# Side-chain changes in a minibinder against a DUF3168 domain-containing protein

Target, a DUF3168 domain-containing protein from Alphaproteobacteria: MDDYLAVEPLIISRLREQIPNTTIKSTWGAPKILENPDLAPAVLVFLEEDKPNQENGTSQKVEQIWLCLVVVSDAQNEAGPLISQVIKAMNFWQPPGETFTCFKRVKSNFSPDYSPNGVYYFPLAFSTSFIFEV

Starting binder, 78 residues: NLKRARAIMKLQAVVIKILMKGIDSDEEIDRRLEELDDDFDESYDVYEAALERFEEESGSPRLRRARRRLRELHRRRQ

Computed backbone of the complex, before any changes:
């Protein structure tokens, strides 16, 4: 596989299918939402961490932890439902094909946070693995 | 290819922290940029290009400031 981030468009497609009325942005589009909280609610997708492991011969098993950051301006009314939708979409989801393992929810390195304006950021992390061929 | 992707990932994490935390001082921006410190000189061109794109896509004054601080950090290491 030549694209280390090949699962990203699959995550985006999955979230857009399962959560059709909420803004889904990744990598290059995510900072705009963070700078302008009036554009909430949104789910921002980015690679939080990778764990390349020592492997046999010319291949390496890689674990990737992908963050789905829930961003809402009305935490009391919007956070719970959107958090639940992301977990239902991602946890135990098998991406199409045979390249990536089933996603499983894991602990994120980010913590939930409030901004002074009441915008709530809730991190949801999911792990997948694949074989990277050298 | 892999090194480029990892550099973008590291820079993205810094960008997310700057924007999410509302970081607006040169000292705090410098501290976050110093987290890029492993292979910094080898990856500088990737960091600079990616940060430019993040700033252009967001219109962020904080990221414009971060771009200036990144260039300053690079210059000091020369």
């Amino acid at each position: 596989m030549d694209d280390y981030l090949a699962v990203e468009p699959l995550i985006i497609s999955r979230l857009r299918e399962q959560i059709p009325n909420t803004t889904i942005k990744s990598t290059w589009g995510a900072p705009k939402i963070l700078e302008n909280p009036d554009l909430a609610p949104a789910v921002l997708v980015f690679l939080e961490e990778d764990k390349p492991n020592q492997e046999n011969g010319t291949s390496q098993k890689v674990e990737q932890i992908w963050l789905c950051l829930v961003v809402v301006s009305d935490a009391q009314n919007e956070a719970g439902p959107l958090i639940s939708q992301v977990i239902k979409a991602m946890n135990f989801w098998q991406p199409p094909g045979e390249t990536f393992t089933c996603f499983k929810r894991v602990k994120s390195n980010f913590s939930p946070d409030y901004s002074p304006n009441g915008v709530y950021y809730f991190p949801l992390a999911f792990s997948t693995s694949f074989i990277f061929e050298v | 290819n892999l090194k480029r992707a990892r550099a973008i990932m590291k820079l993205q994490a810094v960008v997310i922290k700057i924007l999410m935390k509302g970081i607006d001082s040169d000292e705090e921006i410098d501290r976050r940029l110093e987290e890029l410190d492993d292979d910094f000189d080898e990856s500088y061109d990737v960091y600079e290009a990616a940060l430019e794109r993040f700033e252009e896509e967001s219109g962020s004054p904080r990221l414009r400031r971060a771009r200036r601080r990144l260039r300053e950090l690079h210059r000091r290491r020369q």

The site combines a helical stretch of the target (T27 to E35), strands carrying F46 to D50, D113 and Y121, and nearby loops. Binder helix 1 runs across it from target Y4 to D113, while helix 3 lies against target W28 and P31. All structures and binding effects are computed by a model rather than measured.

## 1. S60E

Changing binder loop residue S60 to glutamate gives a mutant that ranks lower than the starting design. The serine rests against target E35, whereas the mutant has no reliably predicted pose. Repulsion between neighboring carboxylates is a plausible cause.

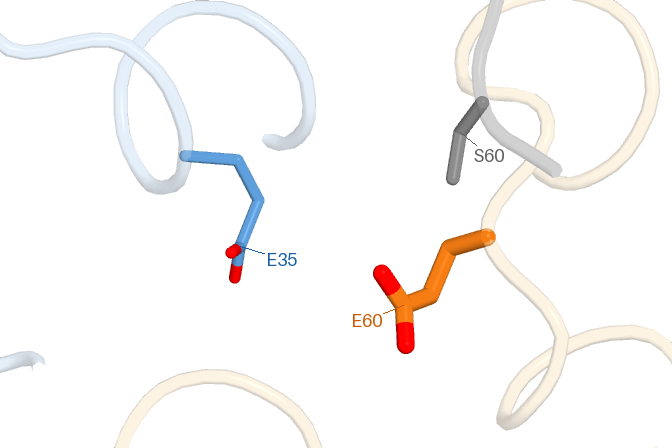
S60E beside target E35, with the old side chain gray, the new one orange and target residues blue. Only one of the repeated predictions is pictured each time, with dashes for its possible hydrogen bonds; the text goes by what most predictions agree on, which may be fewer bonds.

## 2. L19F

L19F, in helix 1, ranks higher and becomes the running best. Like leucine, phenylalanine touches target P31, L34 and E35, but its broad ring probably fills this patch better. Binder Q12, I16 and M20 also gain contacts with target W28, T27 and L69, respectively, while binder S60 leaves E35.

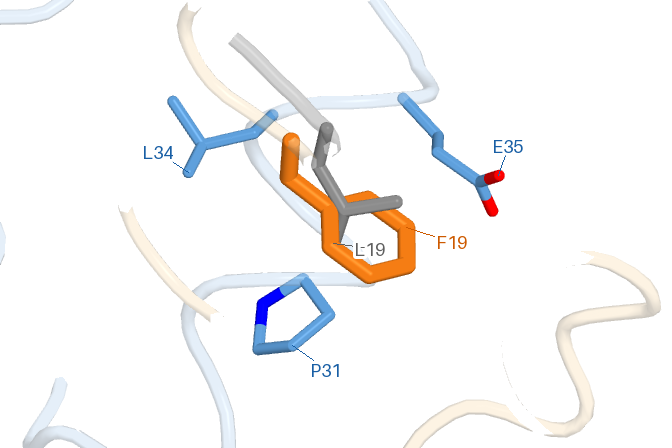
L19F with target P31, L34 and E35.

## 3. F54M

With F54M in helix 3, the design ranks far lower than the running best. Methionine keeps target W28 and P31 but misses T27, which binder I16 also loses. A flexible chain seems a poor substitute for a flat ring on this surface.

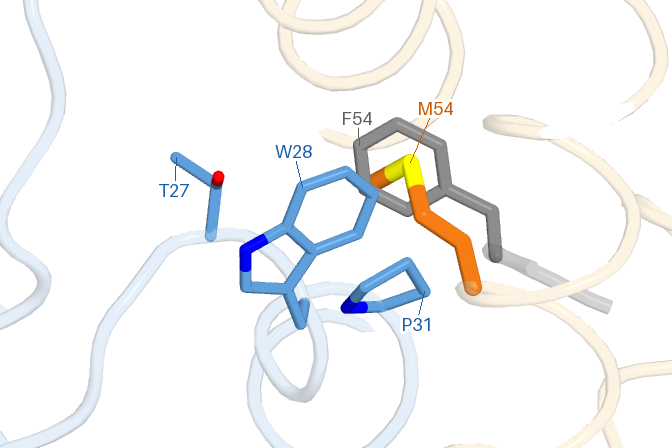
F54M with target T27, W28 and P31.

## 4. Q12M, G22M and R32Y

The mutant combining Q12M, G22M and R32Y ranks higher, and all three changes are carried forward. In helix 1, position 12 trades target T27 and W28 for the nonpolar P31 and F46. In the following loop, glycine only grazes target P116, whereas methionine lies against P116 and N117. Position 32, in helix 2, has no lasting target contact with either side chain.

Helix 1 contacts also shift, with binder I16 moving from target T27 to F110. Added hydrophobic packing may explain the gain, but this mutant cannot apportion the credit.

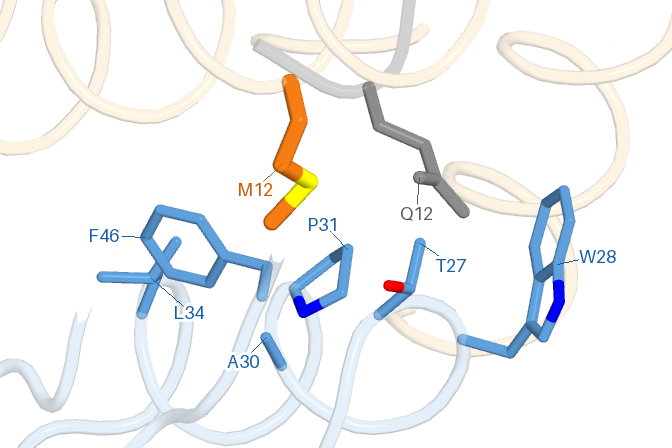
Q12M with target T27, W28, A30, P31, L34 and F46.

## 5. L63M

L63M, in helix 4, ranks lower. Methionine presses on target P31, which leucine only brushes, and binder R62 forms a salt bridge with target E35. However, binder M12 shifts from P31 to T27, so the new side chain may simply compete for an occupied surface.

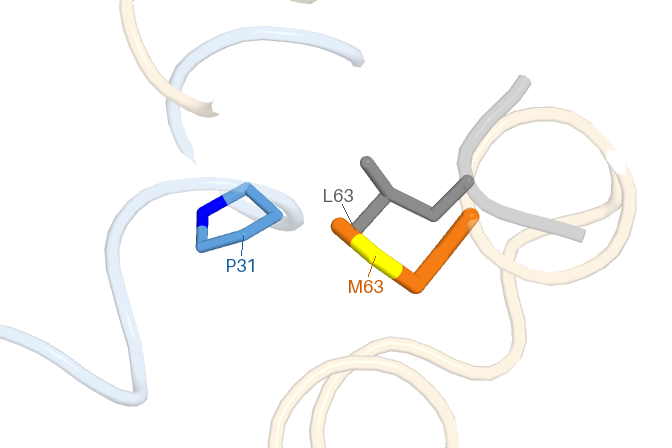
L63M beside target P31.

## 6. A50P

Proline in place of binder A50 ranks far lower. Both residues touch target W28, and binder M12 gains target T27, so the contacts do not explain the drop. Proline lacks a backbone amide hydrogen and probably distorts helix 3.

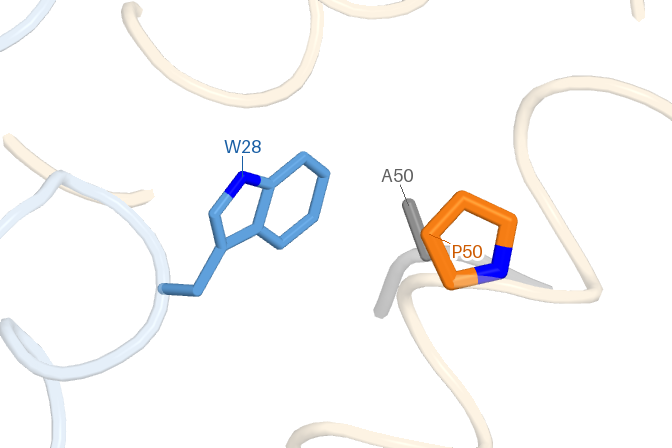
A50P beside target W28.

## 7. F54M

Made on the running best from mutant 4, F54M ranks lower. Position 54 again keeps target W28 and P31 and loses T27. Among other shifts, binder M20 leaves target D113 and binder S60 leaves E35. The penalty is smaller here, but both backgrounds favor phenylalanine.

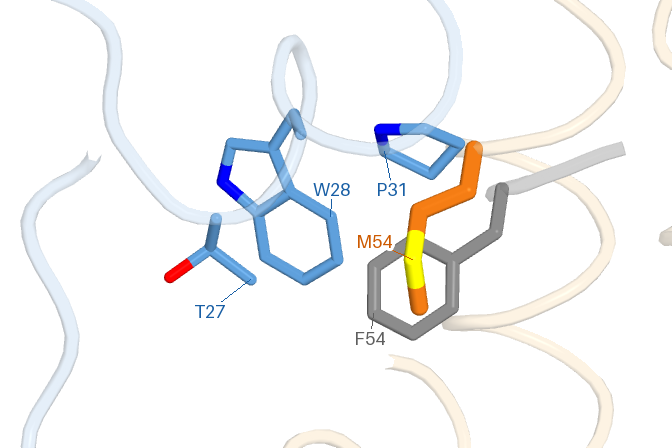
F54M in the updated binder, with target T27, W28 and P31.

## 8. I18L

I18L ranks higher and is kept in the running best. Neither side chain at this helix 1 position makes persistent contact with the target, although binder M12 gains T27. The effect is probably indirect: leucine suits helices better than β-branched isoleucine and may help seat helix 1.

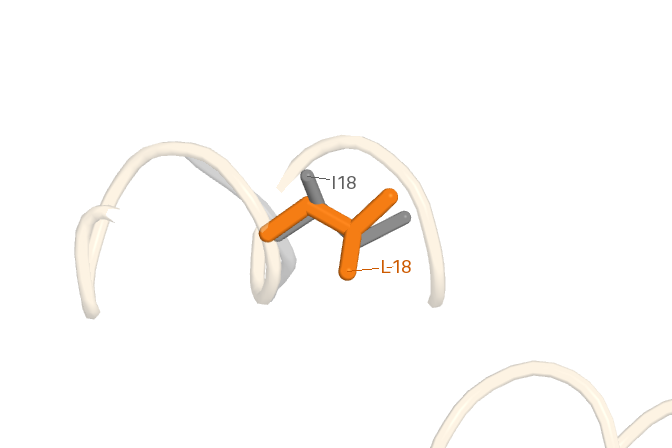
I18L, with no target residue near enough to draw.

## 9. L2R, I16K and F54W

Together, L2R, I16K and F54W rank far lower. Position 2, in helix 1, stays on target Y4. Lysine at 16 keeps target F110 but exchanges F46 for L69. Tryptophan at 54 keeps W28 and P31 and replaces packing against T27 with a hydrogen bond to its backbone. Binder K17 loses target F110, and binder M20 loses its backbone hydrogen bond to target S115.

Placing a charge among the nonpolar residues around position 16 is a likely cost, though no change is tested alone.

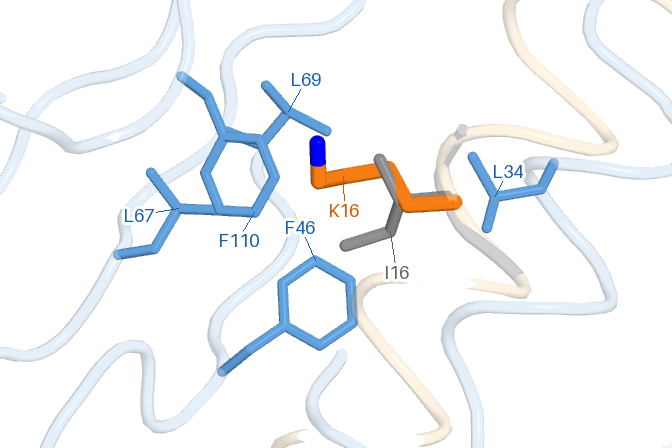
I16K with target L34, F46, L67, L69 and F110.

## 10. S60D

The S60D mutant ranks far lower. In the running best, this loop serine touches and hydrogen-bonds to target E35; with aspartate, the model cannot place the binder with confidence. As with S60E, an acid replaces a hydrogen-bond donor beside another acid, which again suggests repulsion.

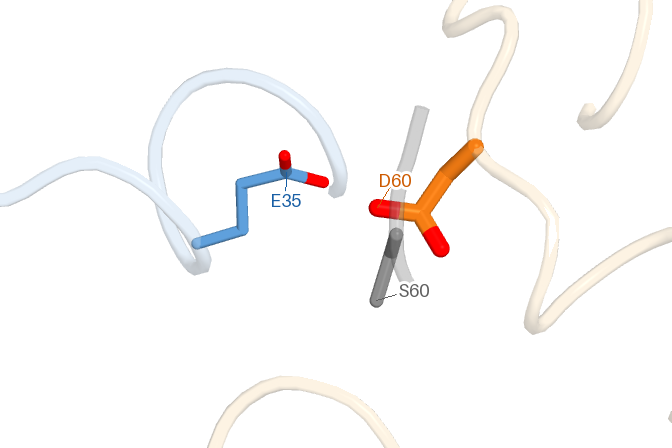
S60D beside target E35.

## 11. R53P

R53P, in helix 3, ranks far lower. Arginine lies against target W28, while proline has no stable target contact. Binder M12 also loses target F46, and binder M20 loses D113. Lost packing and a disturbed helix, as suspected for A50P, may both contribute.

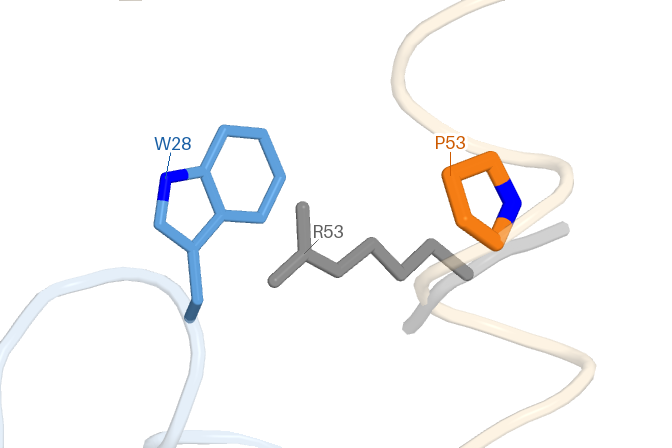
R53P near target W28.

## 12. M12Q

Reverting binder M12 to glutamine ranks far lower. Methionine spans target T27 and F46, whereas glutamine retains only T27, and contacts near the start of helix 1 rearrange. This isolates one change from mutant 4 and shows that M12 matters in the present background, probably because its nonpolar tip suits F46 better than an amide does.

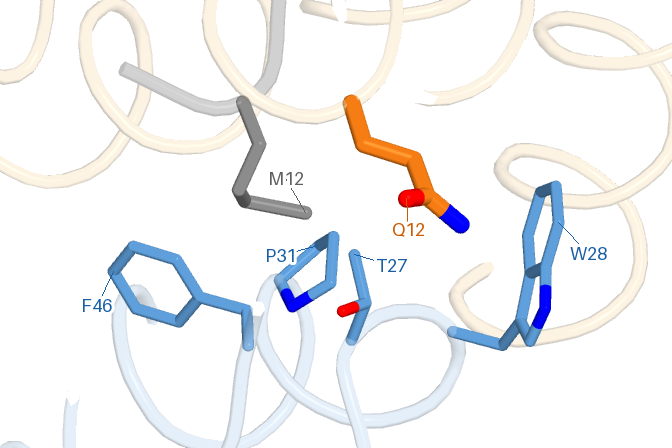
M12Q with target T27, W28, P31 and F46.

## 13. A13K, M20I and R53M

Combining A13K, M20I and R53M leaves the rank about the same, and none is carried forward. In helix 1, alanine at 13 scarcely reaches target F110, while lysine lies against it and hydrogen-bonds to the backbone of target E48. Isoleucine at 20 preserves contact with target D113 and Y121 and the backbone hydrogen bond to S115. In helix 3, methionine at 53 still covers target W28. Positions 20 and 53 appear tolerant, although opposing effects could cancel.

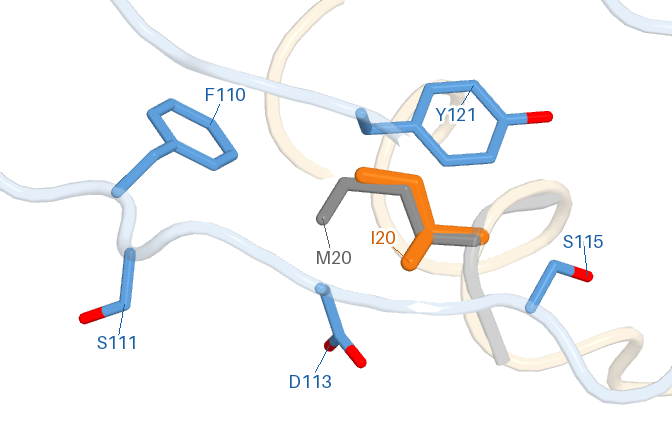
M20I with target F110, S111, D113, S115 and Y121.

## 14. I16L

I16L ranks about level with the running best and is not kept. Leucine retains target F46 and F110 and adds L34 and L69. The extra contacts bring no clear predicted benefit, suggesting that either aliphatic side chain fills this hydrophobic patch adequately.

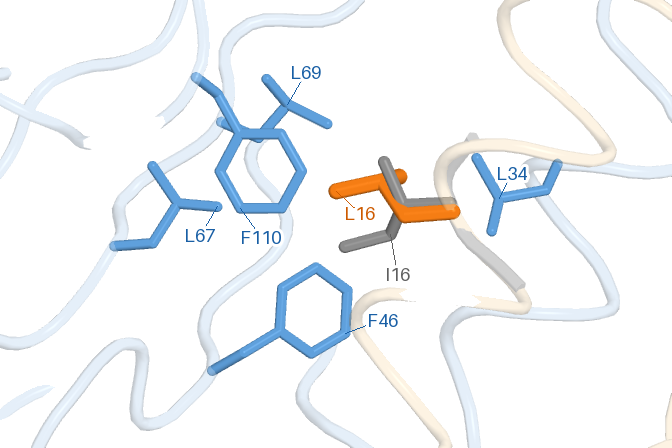
I16L with target L34, F46, L67, L69 and F110.

## 15. E57H

Histidine at binder E57, in helix 3, ranks lower. Glutamate lightly touches target W28 and K32, while histidine settles against W28. Meanwhile, binder M12 loses target T27, and binder M20 loses its hydrogen bond to S115. These losses, or removal of a negative charge near K32, may outweigh the ring contact.

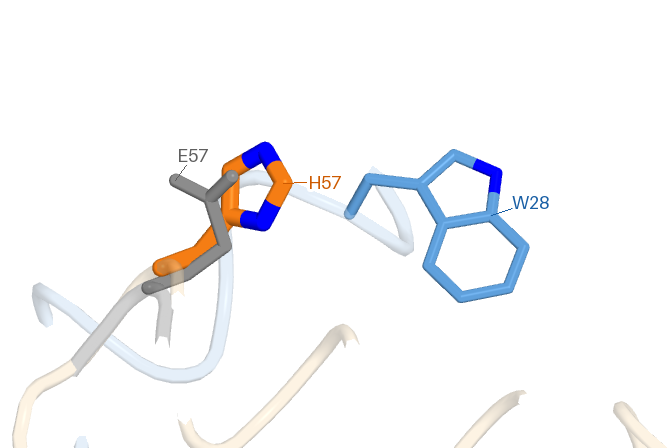
E57H beside target W28.

## 16. M12I

The design with M12I ranks far lower. Isoleucine keeps target F46 but loses T27, and the backbone hydrogen bond between binder M20 and target S115 disappears. Taken with M12Q, this suggests that position 12 needs unbranched reach as well as nonpolar character.

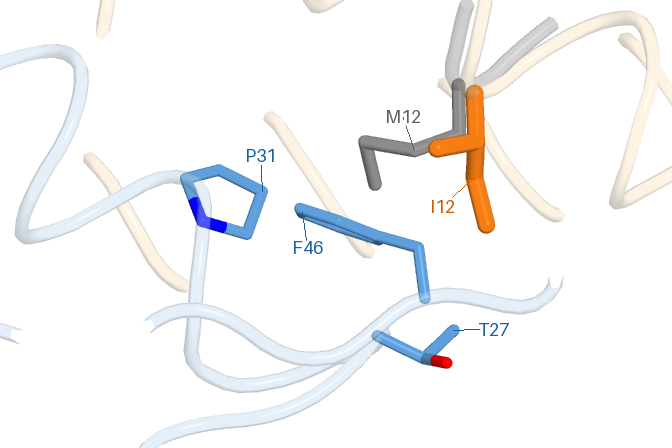
M12I with target T27, P31 and F46.

## The best design and what the target favors

The best design is mutant 8, which carries Q12M, I18L, L19F, G22M and R32Y. It ranks far higher than the start, and its interface is predicted with confidence.

Final binder: NLKRARAIMKLMAVVIKLFMKMIDSDEEIDRYLEELDDDFDESYDVYEAALERFEEESGSPRLRRARRRLRELHRRRQ

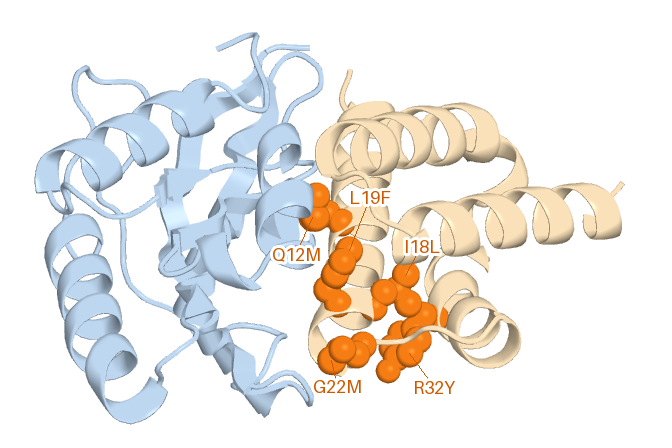
The final complex, with the target pale blue, the binder pale orange and changed side chains as orange spheres.

The predictions favor a hydrophobic core along binder helix 1: methionine at 12 spanning target T27 and F46, isoleucine or leucine at 16 on F46 and F110, and phenylalanine at 19 against L34 and E35. Leucine is preferred at 18, apparently indirectly. Binder M20 and M22 extend the interface to target Y121, P116 and N117, though the separate value of M22 is untested.

In helix 3, the predictions favor phenylalanine at 54 over target T27, W28 and P31, with A50 and R53 alongside W28. At the edges, binder S60 hydrogen-bonds to target E35, and binder R6 and K21 form salt bridges with target D50 and D113, although neither basic residue is varied.

They disfavor acids at binder position 60, proline at 50 or 53, glutamine or isoleucine at 12, methionine at 54 or 63, histidine at 57 and, less certainly, lysine at 16. Added contacts alone do not ensure stronger predicted binding, particularly when existing ones are displaced.